# Reviewing a minibinder interface with an FMN-binding protein

The starting design was an 88-residue helical minibinder, set against an FMN-binding protein from Bacillota. The target sequence may cover just one domain of that protein.

Target sequence: MGLMVYTERNLEKLANAAIRDIDITALADGIYTGGYSMFPVSAEVRVTVKGQRITGIELLEHNNGRGAPAEVIPSCVVEAQSLDVDAVSGATYSSKVILKAIENALEGAER

Starting design: PAQLEAELAFNQAQRRAFGSLVTLMARLFAIVANPGAPDFEERVAETMREFEAEMARVLADPNVTRSMKEQWRDFKEEFEELLEEIRQ

This is the structural model for those sequences.
């Protein structure tokens, strides 16, 4: 297995990763950090939950080559109050890694 | 001034950790592309020692994110599984 094959396997796993539509109204108030990594992409976020709503998402790290357009995903999640948002066209892997990072942060906020 | 220095240290640590991982991955994959080479086990052992030393530095660095450290751990595990398959 070569570096290109390893990278392609990872990106395929990421593209196929499931993202739970977590019930935002069941979350405890707090500030939660989450990250997700699938070489060569990664993201880390800080999510603020208050009053059963996501009030903000800060993108602490987004390591990618051409995924900068996906950096709107945090705003999309806040607007929708849901993880069920469309991936950004041409930035599918970065959209997924950011969504997985948000999912991981919110799993820390579950009862 | 102190915040700028912290951001520069964070960026430098992240770039080094990623660059080192890519370099070591490429070297390890090049070695396993020719498992019949007479020095195969010597080259694997030497390069894995170097990988482990750099991984230890990366894992201990507070300026390296949890996600980057996870990439190092995931690759190590995957590569060790590949070596076991090659050796059987």
């Amino acid at each position: 297995m070569g570096l290109m094959v390893y990278t392609e396997r990872n990106l395929e796993k990421l593209a196929n990763a499931a993202i739970r539509d977590i019930d935002i109204t069941a979350l405890a108030d707090g500030i939660y950090t989450g990250g997700y990594s699938m070489f060569p992409v990664s993201a880390e976020v800080r999510v603020t939950v208050k009053g059963q709503r996501i009030t903000g998402i800060e993108l602490l790290e987004h390591n990618n080559g051409r995924g900068a357009p996906a950096e709107v995903i945090p705003s999309c999640v806040v607007e929708a109050q849901s993880l069920d948002v469309d991936a950004v066209s041409g930035a599918t892997y970065s959209s997924k890694v950011i969504l997985k990072a948000i999912e991981n942060a919110l799993e820390g906020a579950e009862r | 001034p102190a915040q700028l220095e912290a951001e520069l240290a964070f960026n430098q640590a992240q770039r080094r950790a990623f660059g080192s991982l890519v370099t070591l991955m490429a070297r390890l994959f090049a070695i396993v592309a020719n498992p019949g080479a007479p020095d195969f086990e010597e080259r694997v052992a030497e390069t894995m020692r170097e990988f482990e030393a750099e991984m230890a530095r990366v894992l201990a660095d507070p300026n390296v994110t949890r996600s980057m450290k996870e990439q190092w751990r995931d690759f190590k595990e995957e590569f060790e599984e590949l070596l076991e398959e090659i050796r059987q």

The binder faced the target with helices 1 and 3. On helix 1, F18, L21, V22 and M25 gathered around the target's loop residue F39, while M25 and F29 reached target L3 and Y6. On helix 3, Q71 hydrogen-bonded to target S37 and V41, F75 rested against target Y6, and E78 paired with target R9. Binder Q14 and T65 both hydrogen-bonded to target E61.

Every structure and binding outcome described here was predicted by computation, not measured. Each mutant was made from the running best, initially the starting design, and compared with it. Replacements always refer to binder residues.

## Around the target's F39 loop and its flanks

With L21G+Q71H, computed binding went down. Glycine gave up the leucine's contact with target F39, and histidine lay against target Y6 and F39 without the glutamine's hydrogen bonds. The binder also shifted. Either loss could have mattered, as could glycine's tendency to loosen a helix.

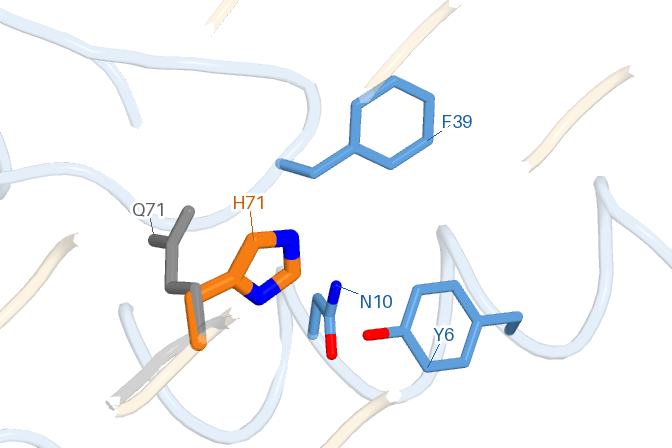
Q71H near target Y6, N10 and F39, with the old binder laid onto the new pose; in the close-ups, the old side chain is gray, the new one orange and the target's residues blue. Here and below, any dashes link polar atoms that lie close in one sampled model; only those that persist from model to model count as bonds in the text.

Q14H also lowered computed binding. The glutamine had hydrogen-bonded to target E61, whereas histidine bonded to target E44 in a shifted pose. Contacts from L21 to target F39 and from M25 to target L3 disappeared, so the cost may have come from the wider rearrangement.

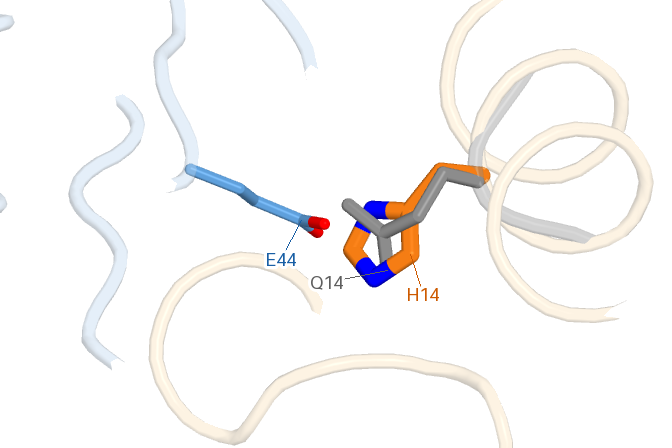
Q14H with target E44, the old binder overlaid on the new pose.

Computed binding fell with V32F+L82Y. Both original residues had only grazed target M1, and neither aromatic ring found a lasting partner. The binder moved again, and the added bulk seemed to offer nothing at this edge.

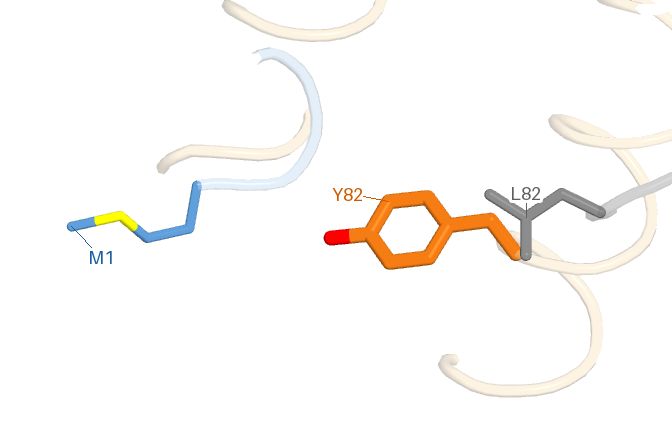
L82Y and target M1.

F18W+V22T raised computed binding. Phenylalanine had touched target F39 and P40; tryptophan kept these and spread across target S37, V41, S42 and N63. Threonine stayed against target F39, as valine had. The broader ring was the likelier cause, though it was not tested alone. The pose shifted, bringing Q3 to target I31 and E7 to target R46, and this mutant became the running best.

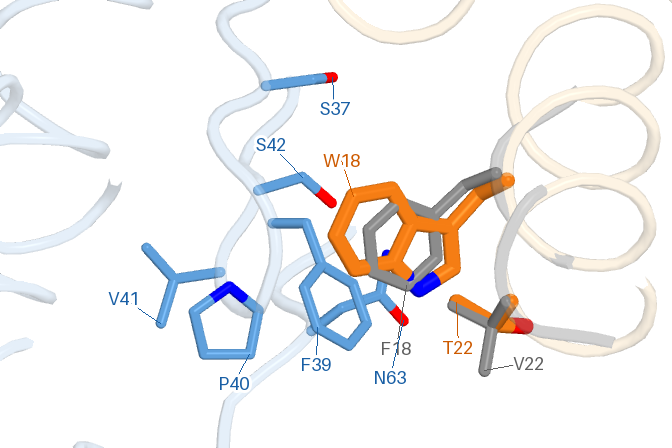
F18W+V22T among target S37, F39, P40, V41, S42 and N63, with the old binder laid onto the new pose.

## Helix 1 along the target's strands

E7Y sent computed binding sharply down. The glutamate had formed a salt bridge with target R46 and leaned on target L60, but tyrosine held neither. As the binder shifted, Q3 and F10 lost strand contacts too, suggesting that the acid helped hold this end of the helix in place.

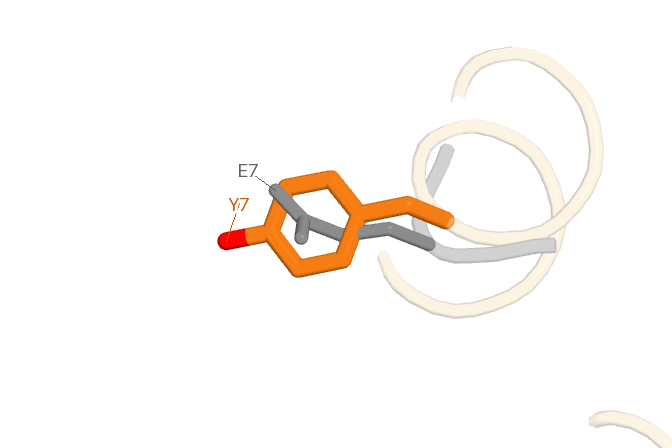
E7Y, with the old binder overlaid on the new pose and no target residue near enough to draw.

Computed binding rose with N11R. Asparagine had hydrogen-bonded to target E44. The longer arginine lay along target L60, bonded to its backbone and formed a salt bridge with target E61. Its reach and positive charge plausibly suited this acidic patch, and N11R was carried forward.

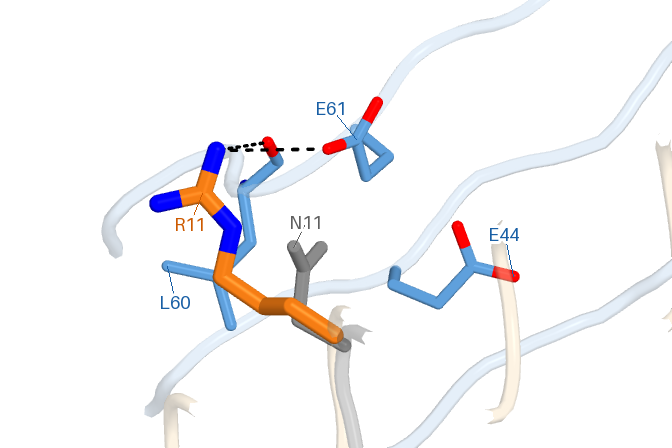
N11R with target E44, L60 and E61.

For E7K+L82D, computed binding dropped steeply. Lysine put a positive charge where glutamate had paired with target R46, and it made no stable contact. R11 also came away from target L60. Aspartate traded the leucine's contact with target M1 for a hydrogen bond to the backbone of target G2. Given the E7Y result, losing the acid at position 7 was the main suspect.

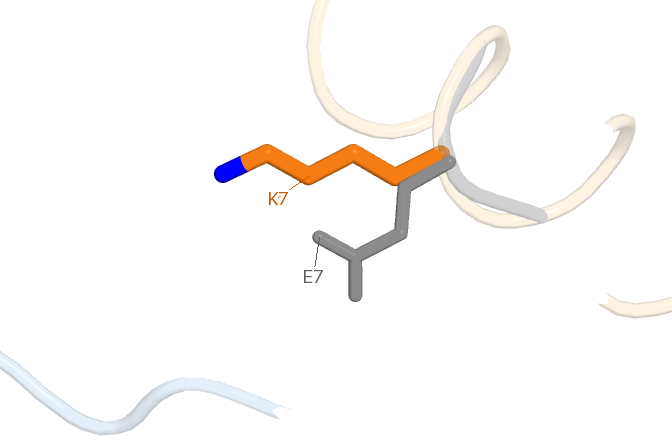
E7K, with the old binder laid onto the new pose and no target residue close enough to show.

## Facing the target's N-terminal helix

F10R+F29Q brought computed binding far down. F10 had covered target T33, G34, E44 and L60, while arginine only brushed T33 and E44. At position 29, glutamine bonded to the backbone of target L3 but lost the ring's contact with target G2. Two hydrophobic faces had become polar at once, so this mutant could not separate their effects.

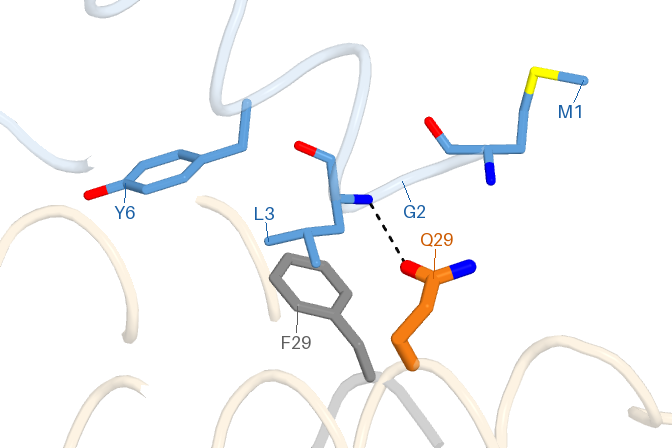
F29Q beside target M1, G2, L3 and Y6.

Computed binding went up with L21F+A33E. L21 no longer had a consistent partner in this pose, but phenylalanine reached target Y6, and M25 regained target L3. Position 33 stayed clear of the target before and after. The new aromatic contact was the more natural explanation, although an indirect effect of the glutamate remained possible. Both replacements entered the running best, even though R11 lost its salt bridge to target E61.

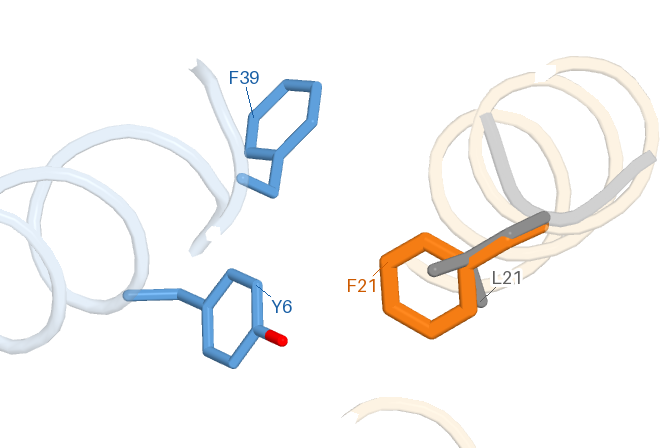
L21F with target Y6 and F39.

The mutant F29L+M68F showed a large fall in computed binding. Leucine retained target L3 and Y6 but did not reach target M1 and G2 as the ring had. Phenylalanine at 68 touched target S37, just as methionine did. Reduced coverage of the target's N-terminus may have contributed, but the contacts alone did not explain so large a drop.

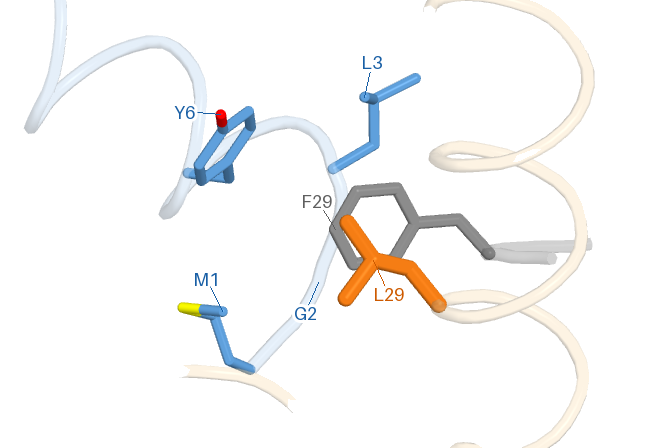
F29L near target M1, G2, L3 and Y6.

## The target's G35–F39 stretch

T65D+S67I left computed binding about level. Aspartate only skimmed target G35, where threonine had rested. Isoleucine kept the serine's contact with target Y36 and replaced its hydrogen bond to the backbone of target S37 with nonpolar contact. That bond appeared dispensable here, and the running best was retained.

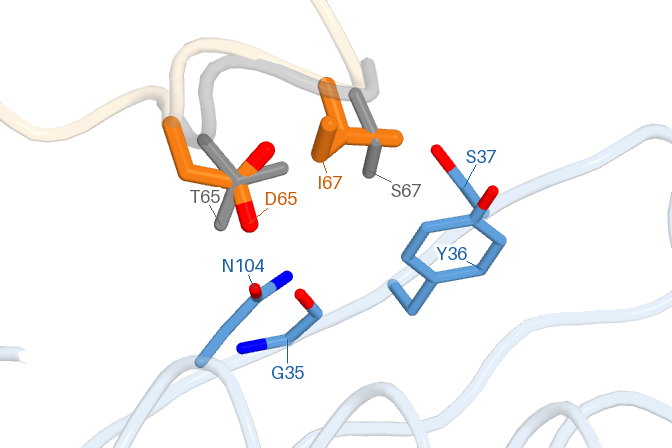
T65D+S67I with target G35, Y36, S37 and N104.

Computed binding hardly moved with Q71M. In the running best, glutamine hydrogen-bonded to the backbone of target F39; methionine instead lay across target S37, M38 and F39. Added packing may have offset the lost bond. The replacement was not kept.

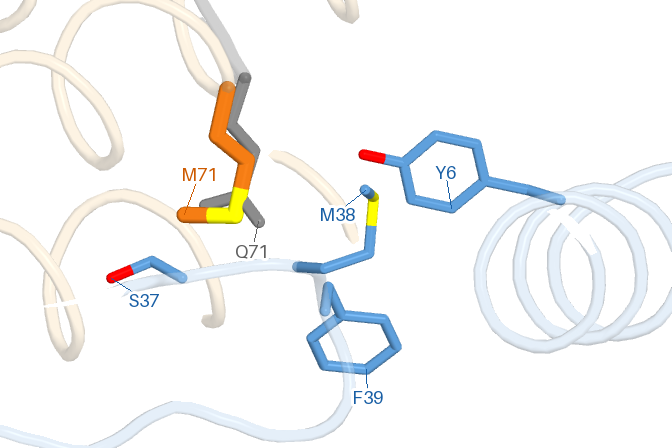
Q71M among target Y6, S37, M38 and F39.

## The target's E44 and E61 patch

F10R on its own made little difference to computed binding and was not adopted. Arginine exchanged the ring's contacts with target T33, G34 and E44 for a salt bridge to E44, while R11 let go of target L60. This pointed to F29Q as the larger problem in the earlier pair, although the running best had changed in between.

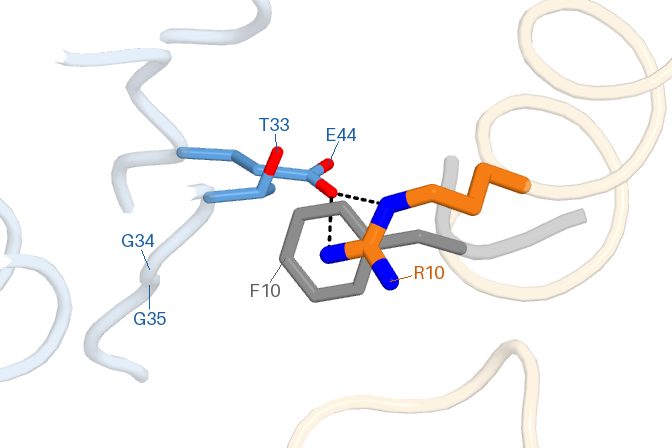
F10R with target T33, G34, G35 and E44.

Q14K+W18A drove computed binding far down. Lysine replaced the glutamine's hydrogen bond to target E44 with salt bridges to target E44 and E61, and R15 lost its own bridge to E61. Alanine abandoned the whole surface that tryptophan had covered around the target's F39 loop. That loss probably dominated, but the lysine may have shared the cost.

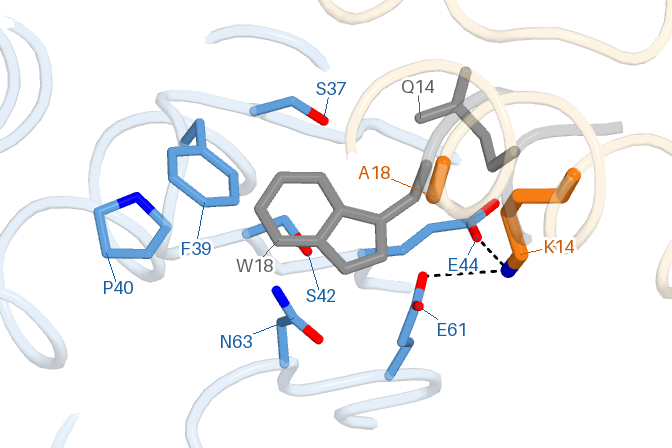
Q14K+W18A with target S37, F39, P40, S42, E44, E61 and N63.

## Helix 3 and its partners across the interface

With T65S+E78W, computed binding stayed roughly the same. Serine lost the threonine's contact with target G35. Tryptophan gave up a salt bridge to target K13 and settled against target V5, Y6 and R9, while binder D74 paired with target R9 and K13. The neighbouring acid may have compensated. Neither replacement was carried forward.

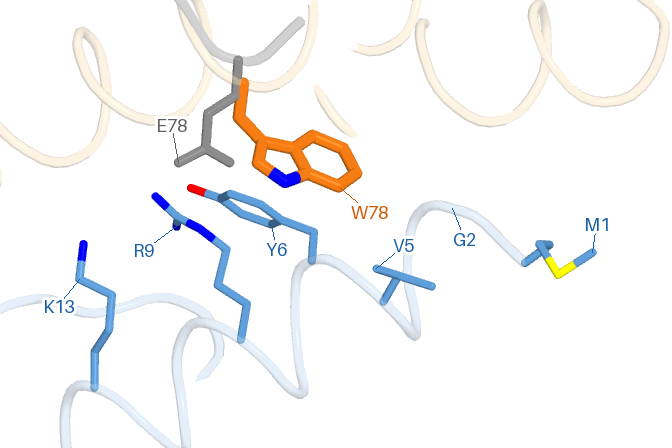
E78W with target M1, G2, V5, Y6, R9 and K13.

R11F+S67Q reduced computed binding. Phenylalanine touched target L60 and E61 but could not make the arginine's hydrogen bond to the L60 backbone. Glutamine preserved the serine's contact with target Y36 and its bond to target S37, making position 11 the more likely source of the decline.

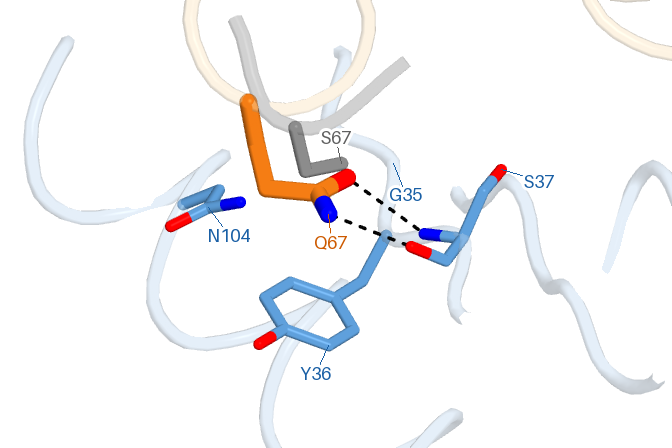
S67Q beside target G35, Y36, S37 and N104.

Computed binding went down heavily with Q14R+S67L. Arginine turned the hydrogen bond with target E44 into a salt bridge and touched target E61, but E7 lost target L60, and F10 lost target T33 and G34. Leucine met target G35 instead of Y36 and S37. A long side chain at 14 may have disturbed the seating of helix 1, though the leucine could not be ruled out.

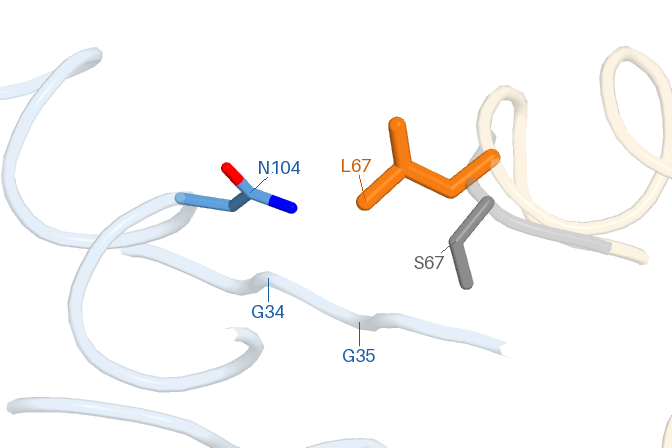
S67L near target G34, G35 and N104, with the old binder overlaid on the new pose.

F29L+S67G took computed binding down. Leucine again fell short of target M1 and G2, and glycine, lacking the serine's hydrogen bond, made only glancing contact with target G35, Y36 and S37. Both mutants containing F29L had declined, which supported keeping the ring without isolating its effect.

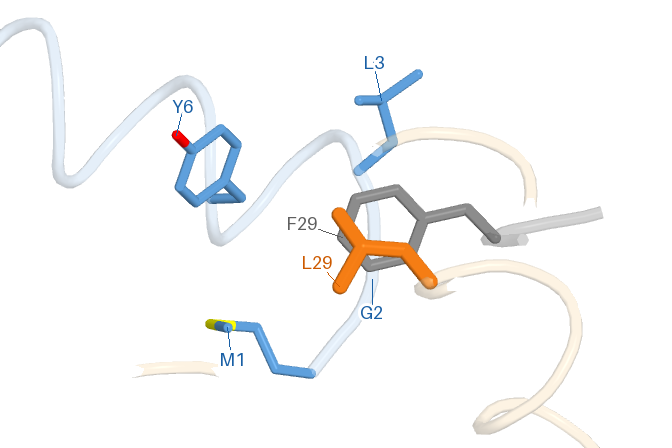
F29L with target M1, G2, L3 and Y6.

R15K left computed binding essentially unchanged. Lysine kept the arginine's salt bridge to target E61, so either basic side chain seemed to serve. The running best kept its arginine.

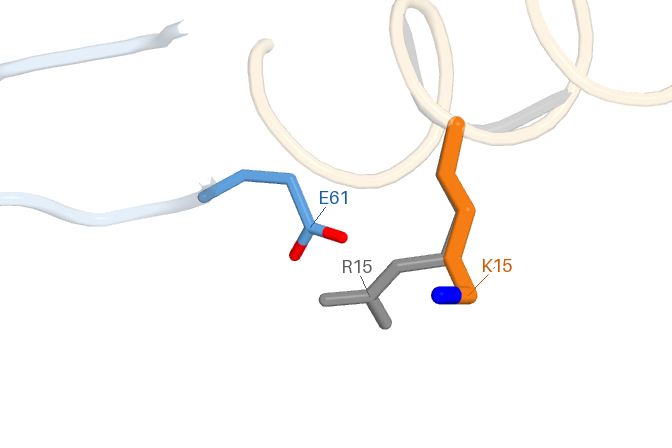
R15K and target E61.

## What the predictions favor

The best design carried N11R+F18W+L21F+V22T+A33E. Its computed binding was far above that of the starting design, and its interface was predicted with confidence.

Best design: PAQLEAELAFRQAQRRAWGSFTTLMARLFAIVENPGAPDFEERVAETMREFEAEMARVLADPNVTRSMKEQWRDFKEEFEELLEEIRQ

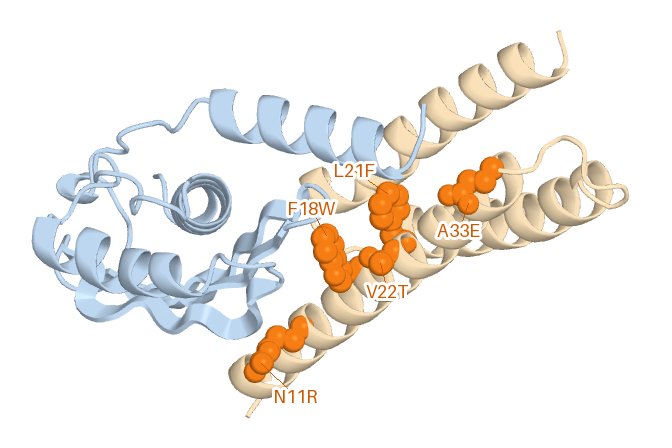
The whole final complex, with the target pale blue, the binder pale orange and the side chains that differ from the start as orange spheres.

The predictions favored a large aromatic residue at binder position 18, with tryptophan spanning the target's F39 loop and adjoining strands. They also favored a hydrophobic surface over the target's N-terminal helix: F21, M25 and F75 against target Y6, and F29 extending to target M1, G2 and L3. Support for positions 18, 21 and 29 came from paired replacements, so their individual shares remained uncertain.

Along the strands, the clearest preferences were for glutamate at 7, opposite target R46, and arginine at 11, reaching the backbone of target L60. Glutamine was the safest choice at 14, and either arginine or lysine at 15 could pair with target E61. Positions 10, 65, 67, 71 and 78 accepted some changes in chemistry without a predicted gain.

The predictions argued against removing the acid at 7, shrinking the rings at 18 or 29, and adding aromatic bulk at 32 and 82 together. New salt bridges were not enough in themselves: both mutants with a basic residue at 14 formed them, yet computed binding fell sharply as other contacts were lost.